The surface covered by this nanobody ran from a cluster of acidic residues, across exposed strands bearing a phenylalanine, to a polar loop and the helix that follows it. It belongs to an archaeal polymerase nucleotidyl transferase domain-containing protein, and the sequence used may represent a single domain.

The target sequence was: MEKQMKEGGILAIQKTGNVSFYTASRSEKYLLEKKLYNIRQLHESGLIEYIRIELSNPAIVLFGSYARGEDTEESDIDIYIETPSKNKAVLAKYEKQLKRKIQVFQHKNIKEITNLHLANNIINGLTLNNYIEVFT

The starting nanobody, a VHH of 113 residues, was: EVQLVESGGGVVQPGGSLRLSCVASRIDLSDSTIAWYRQTPGNQRDWLATINDDGSTNYADSVKGRFTVSRDNAKNTVYLQMNSLRPEDTALYYCRDFGYDYWGQGTLVTVSS

Folding the sequences together gives this model.
Amino acid sequence: MEKQMKEGGILAIQKTGNVSFYTASRSEKYLLEKKLYNIRQLHESGLIEYIRIELSNPAIVLFGSYARGEDTEESDIDIYIETPSKNKAVLAKYEKQLKRKIQVFQHKNIKEITNLHLANNIINGLTLNNYIEVFT
Amino acid sequence: EVQLVESGGGVVQPGGSLRLSCVASRIDLSDSTIAWYRQTPGNQRDWLATINDDGSTNYADSVKGRFTVSRDNAKNTVYLQMNSLRPEDTALYYCRDFGYDYWGQGTLVTVSS
């Protein structure tokens, strides 16, 4: 406690107005470390490899708060999958292992997404397998 | 700034029905992907239902057949119709937009006799 309070000087100043010590001190460095940890967890769980095999090496893009390291324990894992395959991944095993709902958006290409804010969110995500082609 | 506002929560007897509304400022919900969640004290938020930008819907097994998500483009509103309510449906209910990744403040549903 004492070490963390000194380490997070801003946290000491905001003690009465903000009870979340780690939020302010965690802005930049923590976000990077959390992002890297999240990517590693997805790969180590076997989820990415499973999707690669099941859906014929699709593009896989992680987006949303989990991709940005801004996730809480309650945040979903938001994944875009680009594949011509009509098969659907069965995710219950990985949801249990990762302790999170996995929200999947699966399309043949990004242009099928009519909501441009969602498409932009996906395009600015982290590509974990293959690639998406936005301009042709 | 985008805001999502849930409403329609309240107290209802077991077996009753409620319709929740999700309204947004500065977002056209007609082509948005919106999901409903609920949270009970001491637990994580549970996903319940999604209505996609193309109008397709998905439901969690726990609510399938009892809850229906829908969209009214004329009112820029996404609804959650909840039928056959049970005491375990008592929770704070939230809507979420996936484009902006925003959440509402929640609306409380209490199912009790």

All structures and binding outcomes here were computed, and none was measured. Residues are numbered sequentially along each chain, without an antibody numbering scheme.

At the outset, the binder's framework met the acidic end of the site: Y37 hydrogen-bonded to target D76 and Q103, Q39, Q44 and R45 gathered around target E74, and W47 lay against target K101 and Q103. CDR1 and CDR2 reached the target loop carrying T114 and N115, while CDR3 spanned the acidic cluster, the strands and the helix. Each trial was built on the best design so far, called the template, and compared with it.

The first trial made the substitution Y100F in CDR3, and predicted binding was essentially unchanged. The tyrosine had both packed against target H117 and hydrogen-bonded to it. Phenylalanine, which lacks the hydroxyl, kept only the packing, suggesting that the hydrogen bond contributed little. The starting design remained the template.

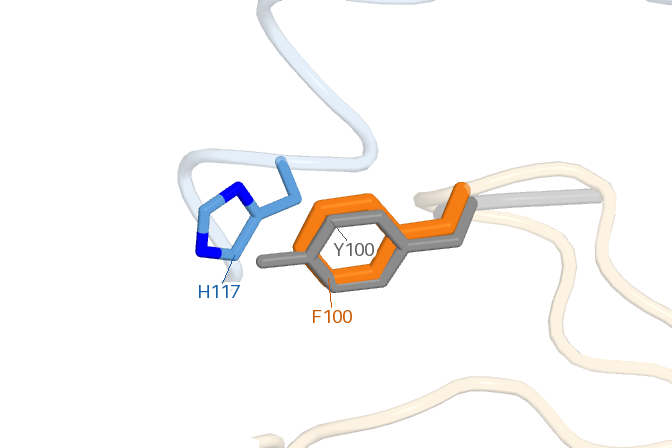
Y100F is shown beside target H117, with the old side chain in gray, the new one in orange and target residues in blue. Throughout, dashed lines are the polar contacts of just the one model drawn; some don't hold up in repeat predictions, and the text doesn't count them.

T33V, in CDR1, was predicted to boost binding. Threonine had rested against target F105, and valine kept that contact while also reaching target L118. The two side chains have nearly the same shape, but valine carries a methyl in place of the hydroxyl, which probably suited these nonpolar neighbors better. V33 became part of the template.

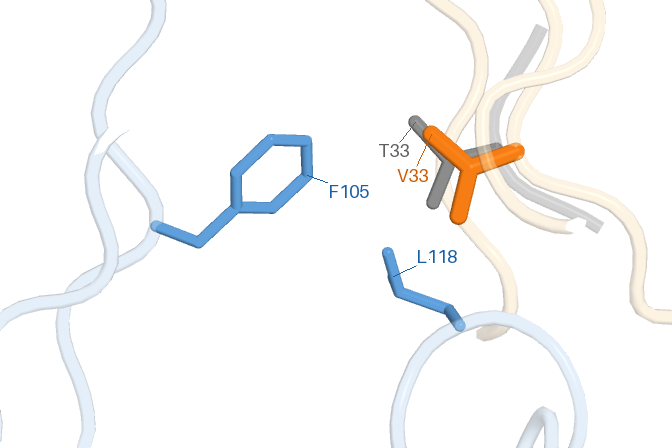
T33V is shown with target F105 and L118.

In CDR2, D53S was predicted to be tolerated, with no real gain or loss. In the template, the aspartate hydrogen-bonded to the backbone of target T114 and N115 and to the T114 side chain, and it packed against N115. The shorter serine only grazed them. Polar contacts near an edge compete with water, which may be why these seemed dispensable. The template kept D53.

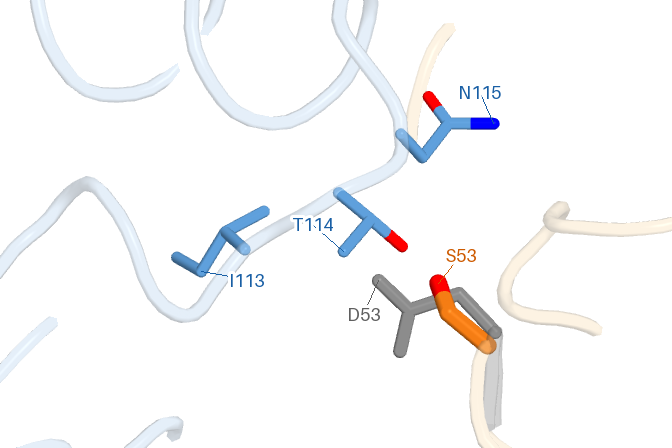
D53S is shown with target I113, T114 and N115.

Predicted binding was reduced by R96Y, in CDR3. The arginine had formed salt bridges with target D76 and D78, whereas tyrosine found no lasting contact. Binder D101 also ceased to lie close to the like-charged target D78, but any relief from that did not compensate. The acidic cluster appeared to need a positive partner, and R96 stayed.

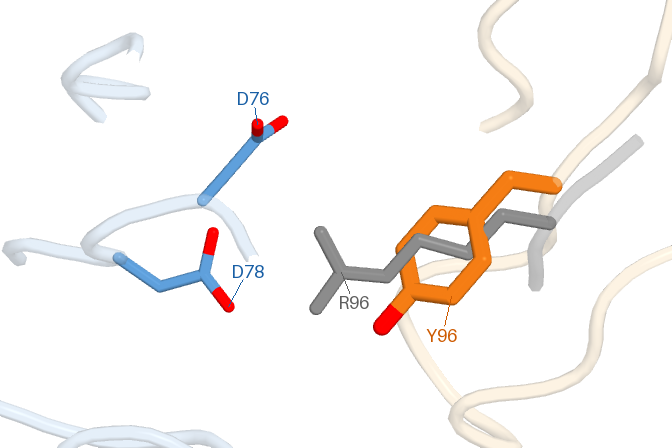
R96Y is shown with target D76 and D78.

The next trial paired F98R/D101Y in CDR3, which was predicted to diminish binding sharply. Binder F98 had packed against target Q103 and F105, with its backbone hydrogen-bonded to target N121. Binder D101 had made a salt bridge with target R68 and a hydrogen bond to the backbone of target S65. The variant could not be placed reliably on the target, so its contacts were unknown. Putting a charge on an aromatic surface or removing the partner of R68 could each have been responsible.

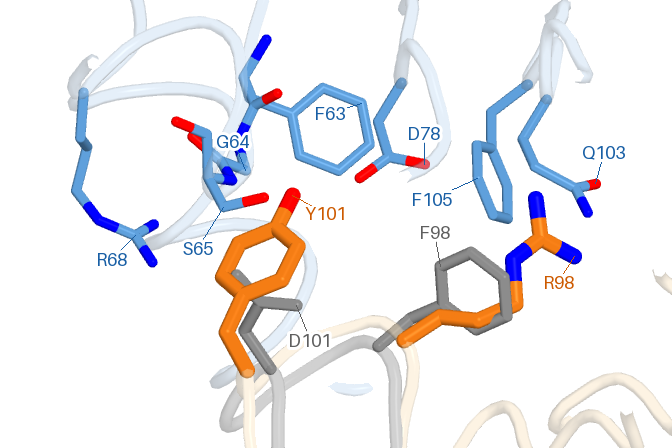
F98R/D101Y is laid onto the earlier design's pose, with target F63, G64, S65, R68, D78, Q103 and F105.

D53G/F98M was predicted to be very damaging, and no dependable arrangement of the complex emerged. Glycine removed the side chain that had bonded to the target's T114 loop, and methionine put a flexible chain where a flat ring had met target F105. Since position 53 had already accepted serine, suspicion fell more on F98M, although the trial did not separate them.

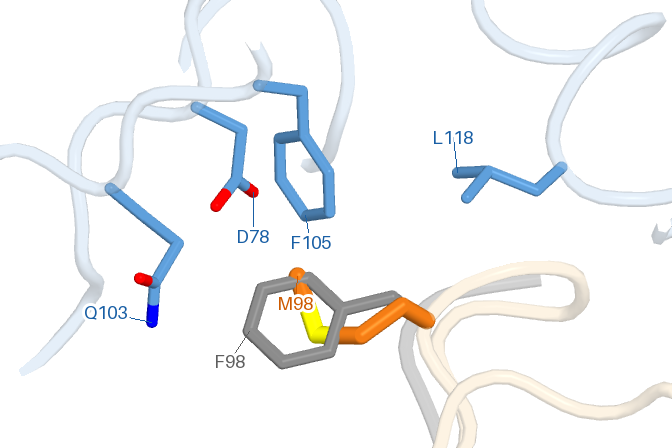
F98M is shown with target D78, Q103, F105 and L118.

With R96N/Y100Q, predicted binding again fell steeply, and the binder's placement was uncertain. Asparagine is short and neutral, so it could not replace the arginine's salt bridges to target D76 and D78. Glutamine took away the ring that had lain on target H117. The first change fitted the earlier loss with R96Y, but the second might have contributed too.

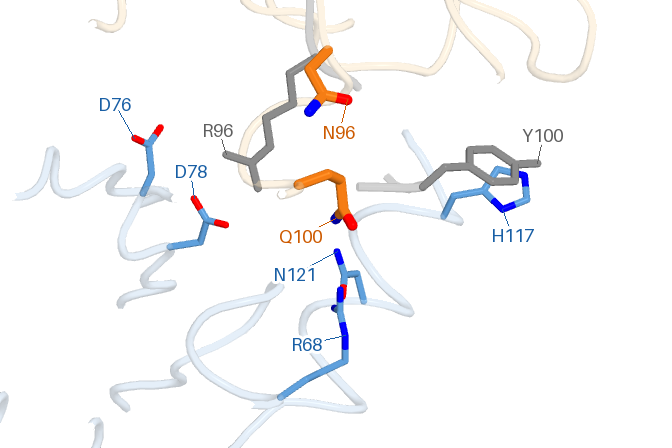
R96N/Y100Q is laid onto the earlier design's pose, with target R68, D76, D78, H117 and N121.

Combining D53R/R96Y was predicted to be strongly damaging. R96Y had already been unfavorable alone, and now a long, positive side chain also replaced the small acid beside target T114 and N115. The arginine may have crowded that loop, but without a trustworthy model of the complex this remained conjecture. The template still differed from the start only by T33V.

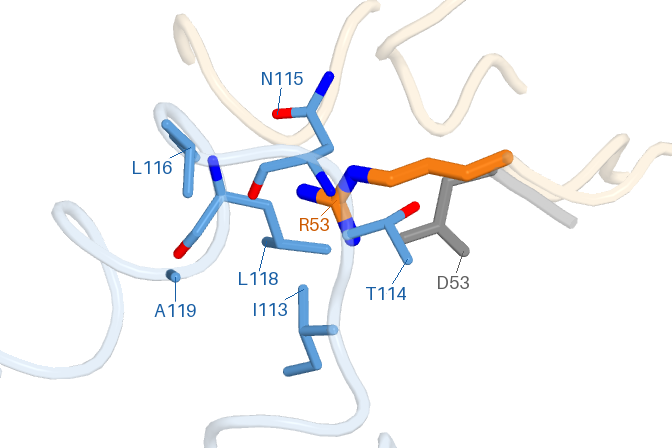
D53R is laid onto the earlier design's pose, with target I113, T114, N115, L116, L118 and A119.

S32A/Y100T, spanning CDR1 and CDR3, was predicted to be advantageous. Binder position 32 only brushed target N115, whether as serine or alanine. T100 packed against target H117 without the tyrosine's hydrogen bond, so a ring was evidently not essential there. Elsewhere, binder D101 gained a hydrogen bond to target N121, and binder D53 lost its bond to the N115 backbone. A smaller residue at 100 may have let CDR3 settle differently, but neither substitution was tested alone. Both entered the template.

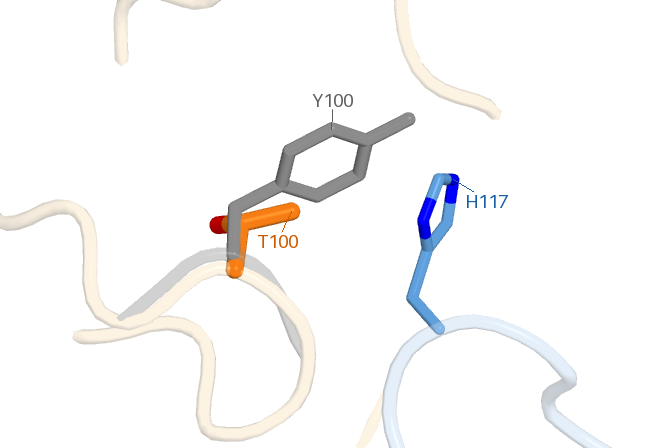
Y100T is shown with target H117.

Against this new template, R96N/G99E was predicted to diminish binding greatly, and the complex could not be modelled with confidence. The salt bridges to target D76 and D78 were again taken away. Binder G99 had sat in light contact with target N115, H117, L118 and N121, where a glutamate might have found little room. The pair also made CDR3 more negative near an acidic surface.

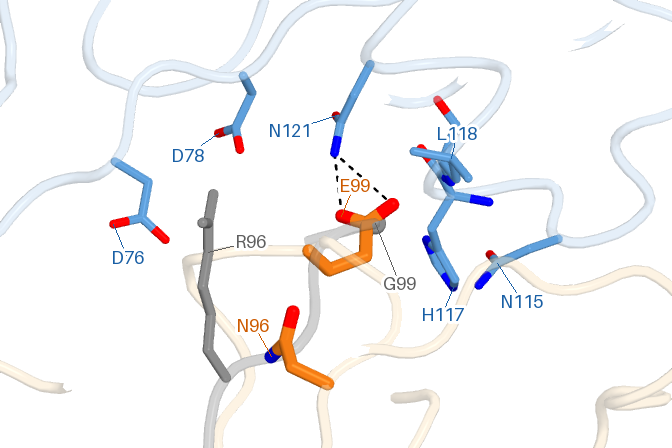
R96N/G99E is shown with target D76, D78, N115, H117, L118 and N121.

Predicted binding was also much reduced for D53N/F98I, which had no well-defined position on the target. In this template, binder D53 bonded only to the backbone of target T114, and asparagine was a modest change. Binder F98 packed against target D78, Q103 and F105. Isoleucine is hydrophobic too, but its branched shape probably could not cover that surface as the ring did.

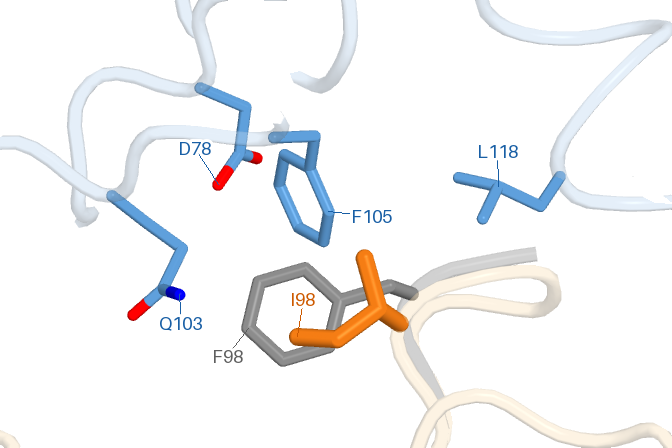
F98I is shown with target D78, Q103, F105 and L118.

The trial of F98Y/G99S brought a large drop in predicted binding. Both changes were small: a hydroxyl on the ring that lay against target D78, Q103 and F105, and a short side chain facing the target helix. Even so, no convincing complex was obtained. This part of CDR3 may have fitted too closely for extra atoms, or needed glycine's backbone freedom, and either substitution could have been the cause.

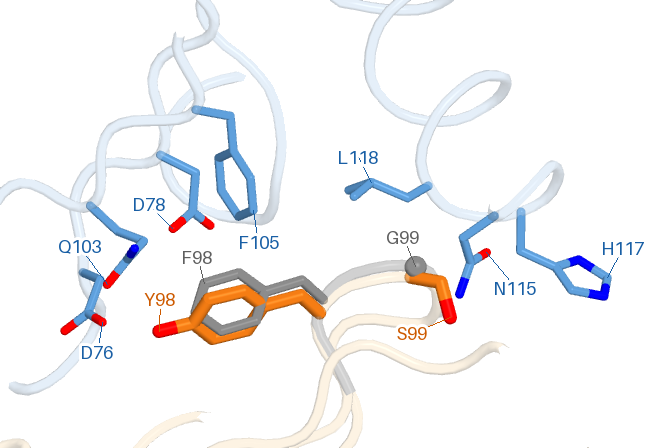
F98Y/G99S is shown with target D76, D78, Q103, F105, N115, H117 and L118.

D31N/D101G was predicted to be severely damaging, leaving the binder's orientation unresolved. Binder D31 had packed against and hydrogen-bonded to target N115, something asparagine could in principle also do. Glycine at 101, however, had no side chain to pair with target R68 or to bond to target N121. That seemed the likelier cause, despite the removal of a negative charge near target D78.

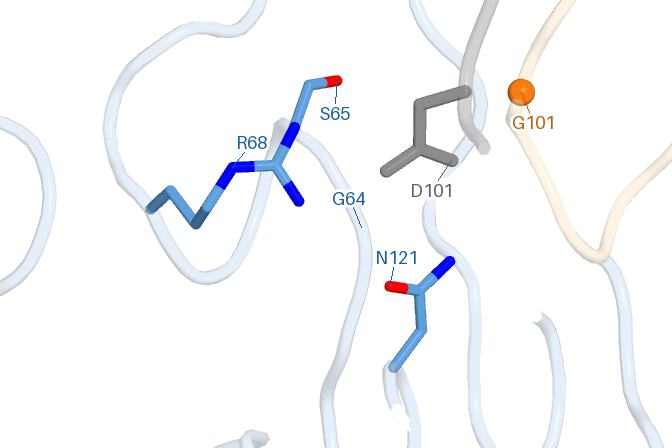
D101G is shown with target G64, S65, R68 and N121.

G99D/T100I was predicted to diminish binding markedly. Aspartate added bulk and charge where glycine had skimmed the target helix, and isoleucine enlarged the residue on target H117. No reliable model was available to show new contacts. Glutamate, serine and aspartate at 99 had now all accompanied large losses, consistent with a need for glycine, though each came with another substitution.

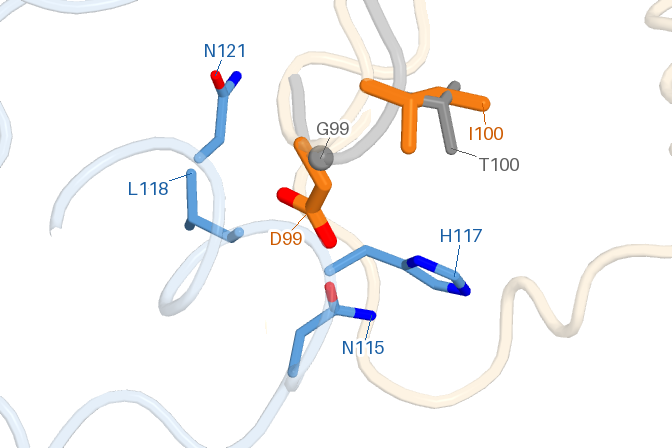
G99D/T100I is laid onto the earlier design's pose, with target N115, H117, L118 and N121.

With D53G/G55D, in CDR2, predicted binding was improved. Binder position 53 gave up its hydrogen bond to the backbone of target T114, position 55 made no persistent contact before or after, and binder D31 lost its backbone hydrogen bond to target N115. The contacts did not explain the gain, which might have come from a change in loop shape. The pair was carried forward, and its acceptance pointed further toward F98M as the cause of the earlier D53G/F98M loss.

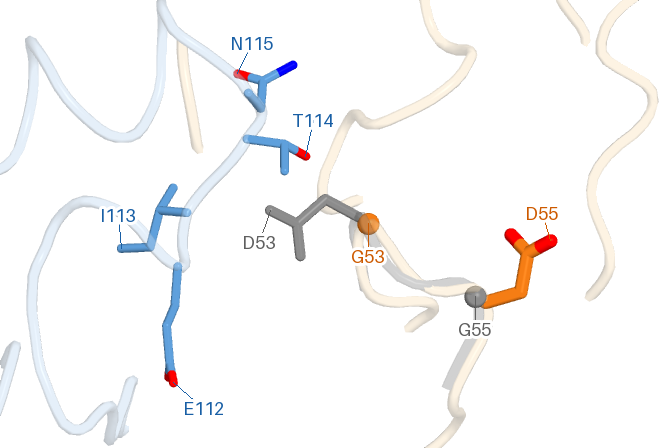
D53G/G55D is shown with target E112, I113, T114 and N115.

On that template, R96M/T100I was predicted to be highly damaging. Isoleucine still packed against target H117, as threonine had. Methionine, long like arginine but uncharged, made no stable contact with the target, and the salt bridges to target D76 and D78 disappeared. Length alone thus seemed insufficient at 96, although a cost from T100I could not be excluded.

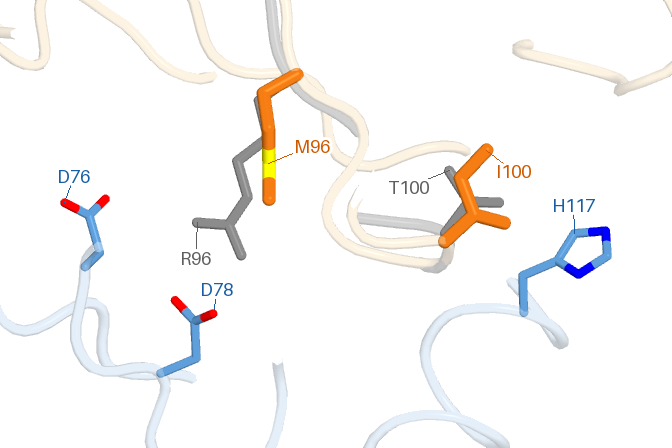
R96M/T100I is shown with target D76, D78 and H117.

D31N on its own left predicted binding about the same. The aspartate had hydrogen-bonded to target T114 and N115 and packed against N115. Asparagine kept both kinds of contact with N115 and bonded to the T114 backbone. Hydrogen bonding apparently did not require a charge here, which also implicated D101G in the earlier D31N/D101G loss. The template retained D31.

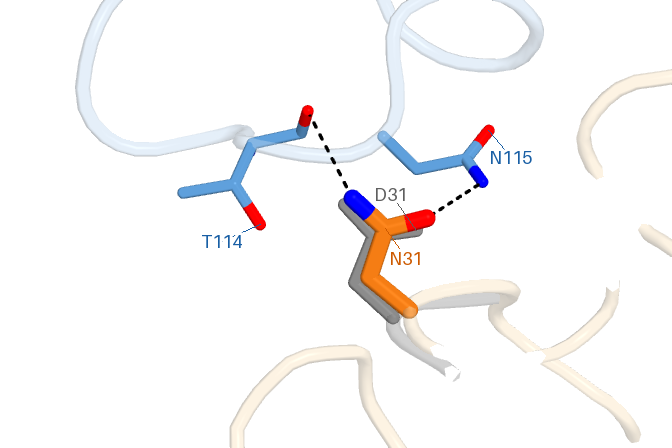
D31N is shown with target T114 and N115.

The best design overall therefore carried S32A/T33V/D53G/G55D/Y100T. Its predicted binding was greatly improved over the start, and its interface was modelled with confidence.

Its sequence was: EVQLVESGGGVVQPGGSLRLSCVASRIDLSDAVIAWYRQTPGNQRDWLATINGDDSTNYADSVKGRFTVSRDNAKNTVYLQMNSLRPEDTALYYCRDFGTDYWGQGTLVTVSS

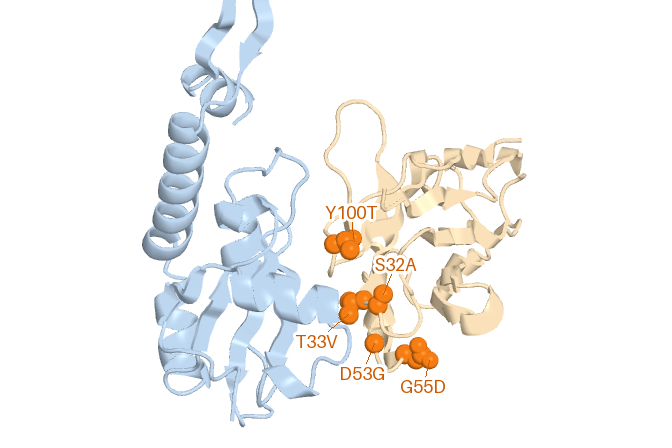
The whole final complex is shown with the target in pale blue, the binder in pale orange and the side chains that differ from the start as orange spheres.

Taken together, the predictions favored a binder anchored by CDR3, with arginine at 96 to meet target D76 and D78. They also favored phenylalanine at 98 against target Q103 and F105, glycine at 99 beside the helix, and aspartate at 101 for target R68 and N121, though these preferences came from paired substitutions. A small hydrophobic valine at 33 suited target F105 and L118. Binder Y37, Q39, Q44, R45 and W47 supplied the framework contacts, mainly to target E74, D76, K101 and Q103, but were never varied.

There was more freedom at the edges, where binder position 31 accepted aspartate or asparagine, 100 could meet target H117 with a ring or with threonine, and 53 did well with small residues. Alanine at 32 and aspartate at 55 were favored only as members of pairs. What the predictions argued against was removing the charge at 96 or 101, altering the ring at 98, or adding a side chain at 99.